Designing a minibinder against bacterial adenine phosphoribosyltransferase

A loop proline, flanked by a phenylalanine and a second proline, is the landmark of this site on bacterial adenine phosphoribosyltransferase, a purine salvage enzyme. Nothing here has been measured at the bench: the structures and all effects on binding are a model's predictions.

Target sequence: MTFTAQTLGVPTDSSSVVDAIRMVVKDFHDRGTNVVSGKGGKTFSFFPTSVTDNIPPLSPELADAICLLSRLHIAHADDATLGVGEEDRGAMITADILRQYRLPRTLARWTPSSAPGEVKVPLSNEYLAEGSTDLYLNGVRPTDRIILIDDLISTGGTLVSLIQAITTTGAEVLEIFTIGEKTENKGRDFIAQQTGLKVKTLLATDLHDDGRGVRSRVMHVNLGMLDEACFAQVSQHFPPGFCRVGSGAESHPGEHS

Starting binder, 63 residues: MEDYEVLDTRKVTHSEMVDLMLEYPSNEKGYPLLLQLDPDGKYAIYFEVKGDDIYAHTLKRKD

Predicted complex (target, then binder):
Amino acid sequence: MTFTAQTLGVPTDSSSVVDAIRMVVKDFHDRGTNVVSGKGGKTFSFFPTSVTDNIPPLSPELADAICLLSRLHIAHADDATLGVGEEDRGAMITADILRQYRLPRTLARWTPSSAPGEVKVPLSNEYLAEGSTDLYLNGVRPTDRIILIDDLISTGGTLVSLIQAITTTGAEVLEIFTIGEKTENKGRDFIAQQTGLKVKTLLATDLHDDGRGVRSRVMHVNLGMLDEACFAQVSQHFPPGFCRVGSGAESHPGEHS
Amino acid sequence: MEDYEVLDTRKVTHSEMVDLMLEYPSNEKGYPLLLQLDPDGKYAIYFEVKGDDIYAHTLKRKD
């Protein structure tokens, strides 16, 4: 059986949306921050979740919730020919999101296949010795129209590099969706400055110190394309200001518009 | 809120508000959000945002 990319409707069942929001917020909120020694003696910090690190393992229910909520943001899947994600954190949930749209999907990977047409994605080498941090992307054709998915955006450097490598092939990035955004690092602004593309995000997070160490905090949830009546029905189930219109910065012109 | 009396008001952090939101189901009606503290909906929390401050009002249904 062969499928083309299908248009999935924006969710209209408010209780399903409410339940999905609670599941995804629970996964990202109040997580401890780990410092991990990388190869070559470098260190970095992160907050592990089921989505990003499979801690605990990603449940089918959480995966379904994220797929549902991604439909609030992904508007152009029916114009797309290919879905693209990156290795390694969040790769499983990225595949789930793209599969629901019946898109062919590929992944920028740490290990090259060395096949004809393989695209090298050069990365900033802040974590490792030079040359060992590149990603490699296969399956992109110059005629492709791409939905790009990532789990959690921080500084935006990896996404900028990926977008630039894709664009160099002649392919077009139609849309960028991430499940979360670490707002303290301003990665959304950086990507827009470098590429002209806007990132759509579901969760806004930051870090705070509650006396037990630095922990994650979910600041708000973006409800994307939910219409005004449905937004009112959903948002009444959450504290004032927790649910926001749109997909990020454009949803709140109070940033000195 | 006409159906409720306020039993207590306390200042809460954003993280505490989210913790409460995750622990208790919301009321199906009402603006602003009411969290149901018991299965019968006799007790609730209503959040009030004043600038950067968040207040949690513990409510008891009058009937």

That proline is the target's Pro239. In the starting design it is met by the binder's Met17 and Met21 from the first helix, Leu33 from a loop and Phe47 from the second strand. The binder's helix also reaches the target's Arg217 to Met219 at one end and its Arg22, Val25 and Lys26 at the other. Each mutant is made from the running best, initially the starting design, and ranked against it.

The first mutant is Val18Gln + Met21Ile + Gly30Ser + Phe47Val. On the binder's helix, Val18 rests against the target's His29, while Met21 lies against Val25, Phe238, Pro239 and Phe242 and hydrogen bonds through its backbone to Arg22. The binder's loop residue Gly30 grazes the target's Gln236, and Phe47 covers Pro239. This mutant ranks far lower than the start, and the model cannot place it reliably. Shorter, branched side chains at 21 and 47 may leave the nonpolar patch poorly covered, though no single change can be blamed.

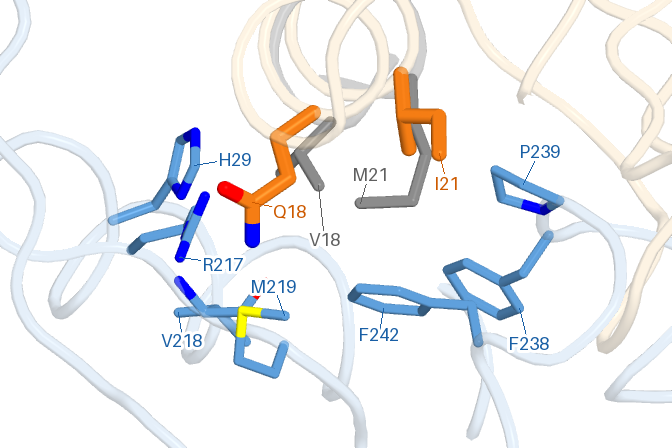
Met21Ile and Val18Gln laid onto the earlier pose, with old side chains in gray, new ones in orange and target residues, including His29, Phe238, Pro239 and Phe242, in blue. Only one of the repeated predictions is pictured each time, with dashes for its possible hydrogen bonds; the text goes by what most predictions agree on, which may be fewer bonds.

His14Asp alters a helix residue that lies against the target's Arg217 and Met219 and hydrogen bonds to the backbone of Val218 and Met219. It ranks far lower, with no dependable binding mode. An acid might seem a good partner for Arg217, but aspartate is shorter than histidine and normally cannot donate a hydrogen bond, so it probably fails to engage the target's strand.

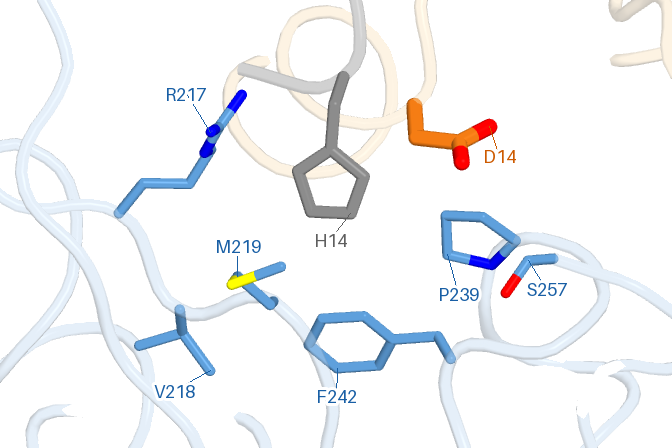
His14Asp beside the target's Arg217, Val218 and Met219.

His14Leu puts a nonpolar side chain in place of the same strand-binding histidine. This too ranks far below the start, and its position on the target is uncertain. Taken with the aspartate, the result suggests that the site needs the flat shape and hydrogen bonding of the imidazole ring, which neither charge nor hydrophobicity replaces.

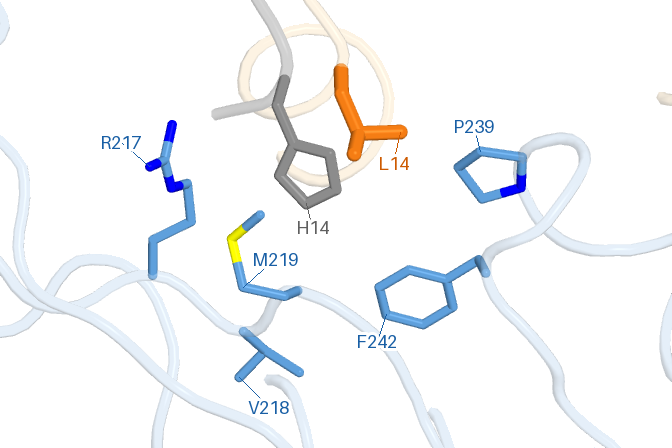
His14Leu with the target's Arg217 to Met219, Pro239 and Phe242.

Ser26Asn changes a binder loop residue that sits against the target's His237 and hydrogen bonds to it. The mutant ranks far lower, and no convincing complex emerges. Asparagine can also form hydrogen bonds, so the likely trouble is the size or geometry of its amide in a spot that suits a small hydroxyl.

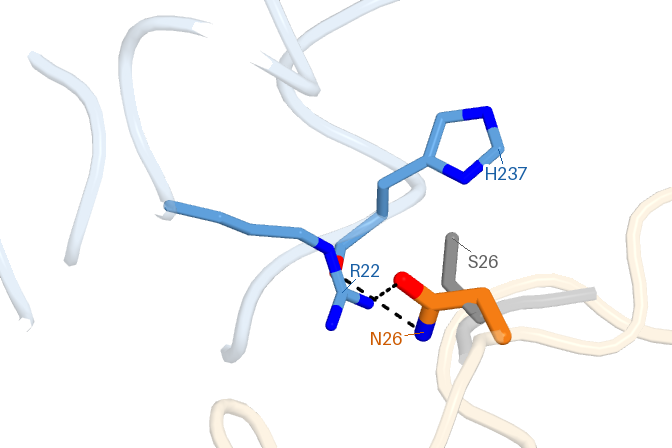
Ser26Asn with the target's Arg22 and His237.

Val18Thr + Met21Lys + Leu22Met + Pro25Phe covers the end of the binder's helix and the loop after it. Val18 touches the target's His29, and Met21 the patch around Pro239. Leu22 lies along the target's Arg22, Val25 and Lys26, with a backbone hydrogen bond to Arg22, which Pro25 only brushes. The combination ranks far lower and cannot be placed with confidence. A lysine charge in the nonpolar patch is a plausible cause, but the other changes may contribute.

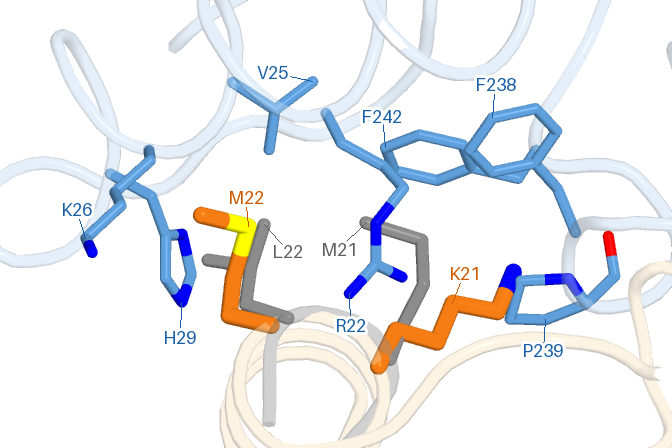
Met21Lys and Leu22Met laid onto the earlier pose, among the target's Arg22, Val25, Lys26, Phe238 and Pro239.

Leu37Glu changes a binder loop residue that has no lasting contact with the target. It ranks higher and becomes the running best. The glutamate makes no steady contact either. Elsewhere, the binder's Met21 slips off Val25, Tyr24 loses its backbone hydrogen bond to Arg22, and Ser26 eases away from His237. These contacts do not explain the gain, although a charged residue may suit this loop better than leucine does.

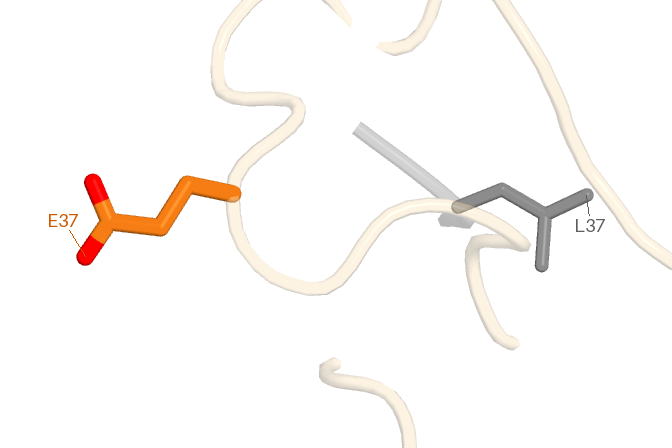
Leu37Glu, with the old binder laid onto the new pose and no target residue near enough to draw.

With Glu37 carried forward, the next mutant is Ser15Arg + Met21Leu + Tyr24Trp + Tyr31Trp. On the helix, Ser15 hydrogen bonds to the target's His29 and His208, and Met21 contacts Phe238, Pro239 and Phe242. The loop tyrosines 24 and 31 skim the target's Arg22 and Gln236, respectively. The result ranks far lower than the running best. Arg15 forms a salt bridge with the target's Asp210 and meets Asp30, but also presses against the like-charged Arg212. Leu21 keeps Pro239 and loses both phenylalanines. The backbones of Leu21 and Trp24 bond to Arg22, Trp31 stays peripheral, and His14 loses its hydrogen bond to Met219. Charge repulsion and thinner nonpolar contact may together outweigh the new salt bridge.

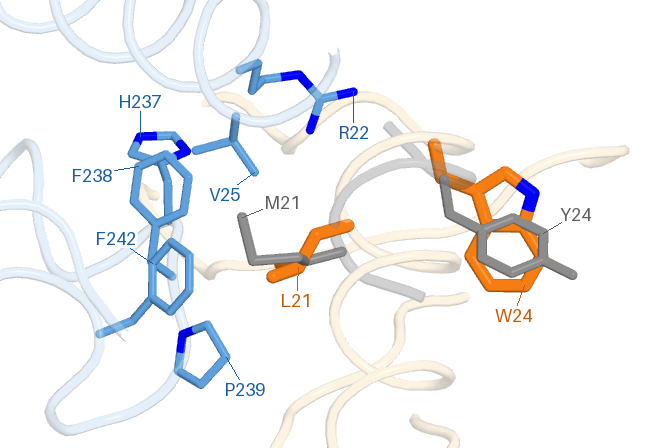
Met21Leu and Tyr24Trp near the target's Arg22, Phe238, Pro239 and Phe242.

In Leu22Val + Pro25Leu + Ser26Arg + Tyr31Asp, the main contact residue is the binder's Leu22, which now spans the target's Arg22, Val25, Lys26 and His29. The loop residues Pro25, Ser26 and Tyr31 lightly touch Arg22, His237 and Gln236, in that order. This mutant ranks far lower, without a trustworthy placement. Valine may be too short to span the target's helix and arginine too large for position 26, but their effects cannot be separated from the rest.

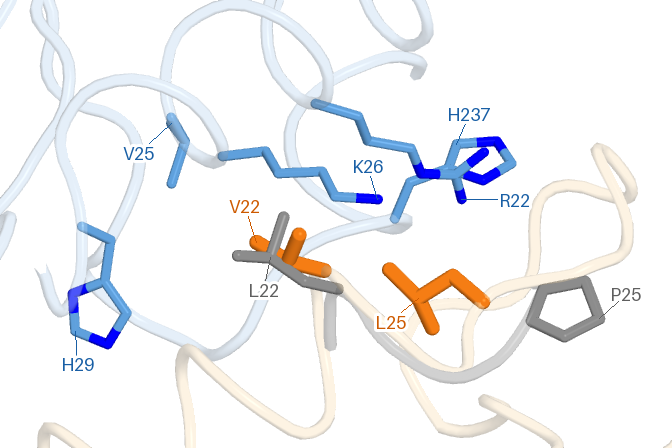
Leu22Val and Pro25Leu with the target's Arg22, Val25, Lys26 and His29.

Pro32Phe replaces a binder loop proline that makes no consistent contact with the target. It ranks higher and joins Glu37 in the running best. The new ring settles against the target's Phe238 and Pro239. The binder's Ser26 returns to His237, hydrogen bonding to its backbone, and Tyr24 regains its backbone bond to Arg22. The phenylalanine probably helps by burying more of the nonpolar patch, and removing the proline may also let the loop fit more closely.

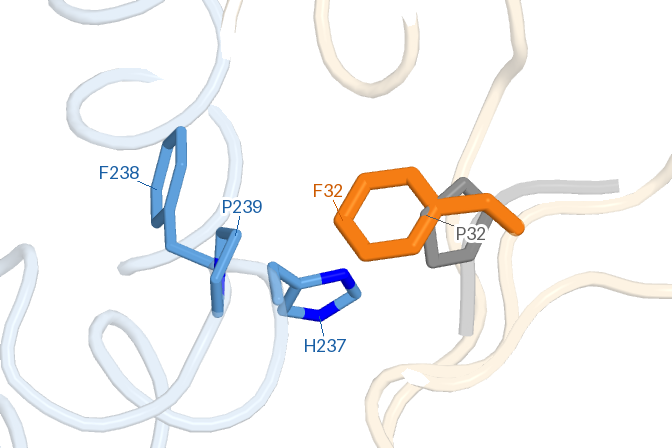
Pro32Phe beside the target's His237, Phe238 and Pro239.

Leu22Met, now made alone, changes the helix residue lying across the target's Arg22, Val25, Lys26 and His29. It ranks lower. Methionine keeps the backbone hydrogen bond to Arg22 and still meets Val25 and Lys26, but no longer nestles against Arg22 or His29. Leucine's forked tip seems to cover this surface better than a slender, flexible chain.

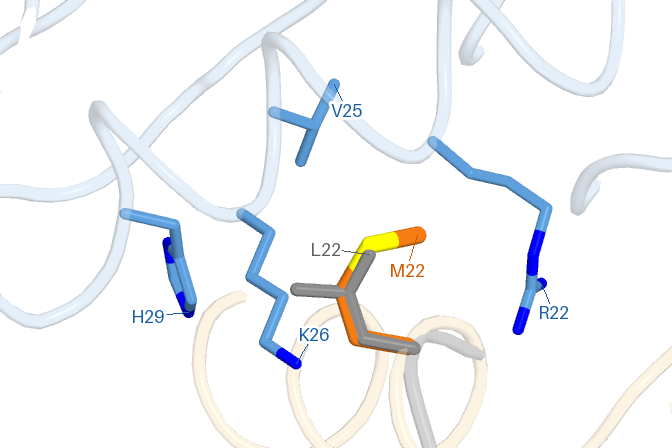
Leu22Met facing the target's Arg22, Val25, Lys26 and His29.

Lys42Arg exchanges one basic residue for another at a binder loop position with no regular target contact. The two designs rank about the same, so Lys42 stays. Arginine does not engage the target either, and with the charge preserved there is presumably little to tell them apart.

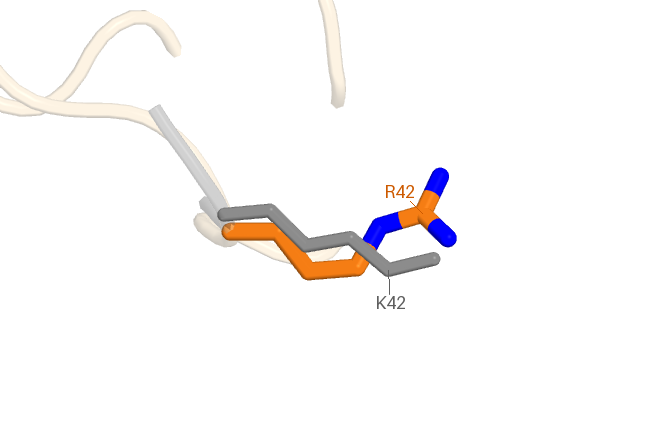
Lys42Arg, with no target residue close enough to show.

Phe47Arg replaces the ring on the binder's second strand that rests on the target's Pro239. The mutant ranks far lower, and the model finds no reliable arrangement for it. Aromatic faces stack well on proline rings, and a flexible, charged side chain is likely a poor substitute.

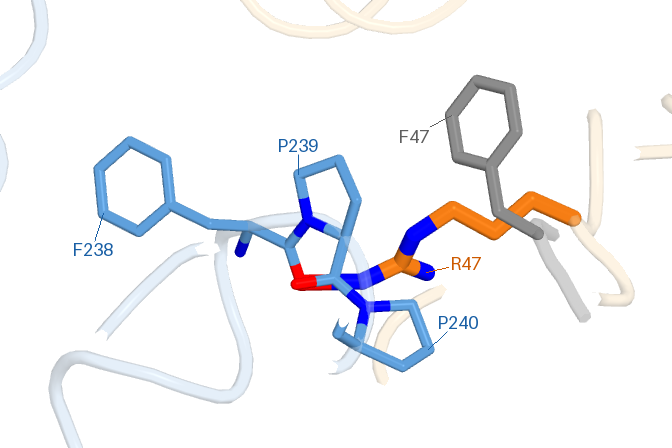
Phe47Arg near the target's Phe238, Pro239 and Pro240.

Phe47Lys puts lysine in place of the same ring over Pro239. Like the arginine mutant, it ranks far lower and has no well-defined binding mode. Both residues have long hydrocarbon stems, but these apparently cannot make up for losing the ring and bringing a charge to the target's prolines.

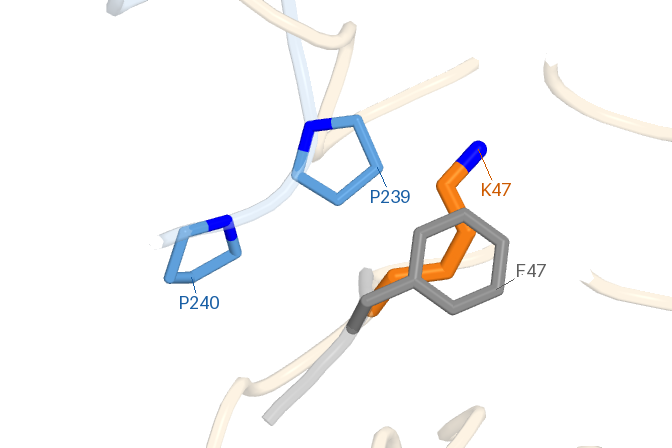
Phe47Lys laid onto the earlier pose, next to the target's Pro239 and Pro240.

Glu28Gly + Tyr46Lys + Ala56Leu + Arg61Lys combines one loop change with three in the binder's strands. Glu28 grazes the target's Gln236 and His237, while Tyr46 on the second strand and Ala56 and Arg61 on the third make no sustained contact. This mutant ranks higher, and all four changes pass into the running best. Gly28 remains at the fringe, and Phe32 gains contact with the target's His237. Meanwhile Leu22 leaves His29, Tyr24 loses its bond to Arg22, and Ser26 loses its bond to the His237 backbone. The contacts offer no clear explanation. Glycine may relax the loop, or the strand changes may favor the fold.

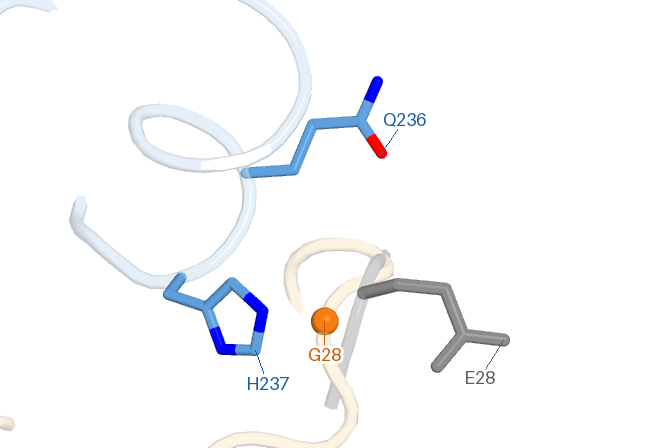
Glu28Gly beside the target's Gln236 and His237.

Met21Phe changes the helix residue that sits against the target's Phe238, Pro239 and Phe242. It ranks roughly level with the running best, and Met21 is retained. Phenylalanine preserves those contacts and the backbone hydrogen bond to Arg22, and also reaches Val25. The patch appears to accept either large nonpolar side chain, with no evident reward for the extra contact.

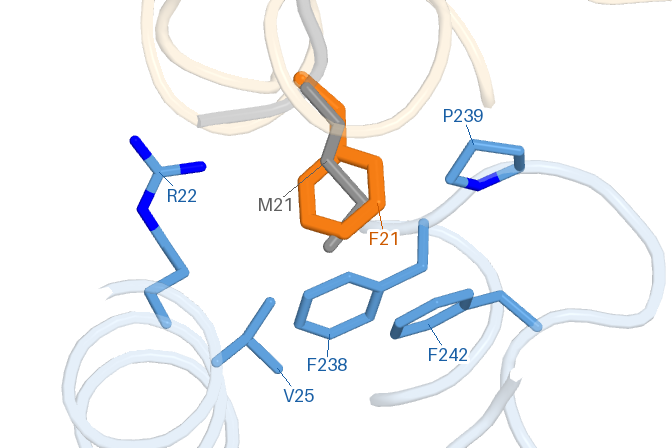
Met21Phe among the target's Arg22, Val25, Phe238, Pro239 and Phe242.

Leu22Phe + Gly28Phe + Lys29Tyr + Phe32Arg alters the binder's helix and the following loop. Leu22 lies on the target's Arg22, Val25 and Lys26, and Phe32 on His237 and Phe238. Gly28 brushes Gln236 and His237, and Lys29 just reaches Gln236. The set ranks far lower, leaving no credible complex to inspect. Trading the Phe32 ring for a charge is a likely cost, and the added aromatic residues may crowd the interface, but none of these changes is tested alone.

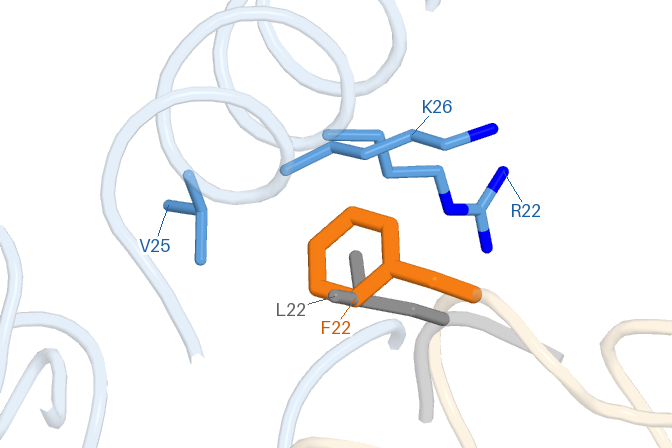
Leu22Phe with the target's Arg22, Val25 and Lys26.

The best design overall carries Glu28Gly + Pro32Phe + Leu37Glu + Tyr46Lys + Ala56Leu + Arg61Lys. It ranks far higher than the start, and its interface is predicted with confidence.

Final binder: MEDYEVLDTRKVTHSEMVDLMLEYPSNGKGYFLLLQEDPDGKYAIKFEVKGDDIYLHTLKKKD

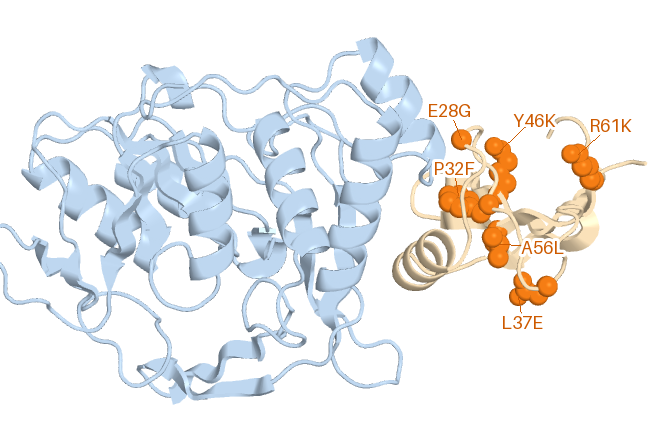
The whole final complex, with the target in pale blue, the binder in pale orange and the side chains that differ from the start as orange spheres.

The predictions favor a binder that surrounds the target's Phe238, Pro239, Pro240 and Phe242 with nonpolar side chains. That means phenylalanine at 47, methionine or phenylalanine at 21, and phenylalanine at 32, which in the final model meets His237 and Phe238. The binder's Met17 on Pro239 and Val49 on Pro240 complete this cover, although neither is varied. Around it, the predictions favor histidine at 14 to hydrogen bond to the target's strand backbone, a small serine at 26 beside His237, and leucine at 22 across the target's Arg22, Val25 and Lys26. Hydrogen bonds from the binder's backbone to Arg22, His29 and Gln236 line the edges.

The single changes to avoid, on these predictions, are a positive charge at 47, aspartate or leucine at 14, asparagine at 26 and, less severely, methionine at 22. Charged or shorter branched residues at 21 and arginine at 15 or 32 are suspect, but appear only in combinations. Positions outside the interface are worth varying too, as glutamate at 37 improves the ranking without any steady contact of its own.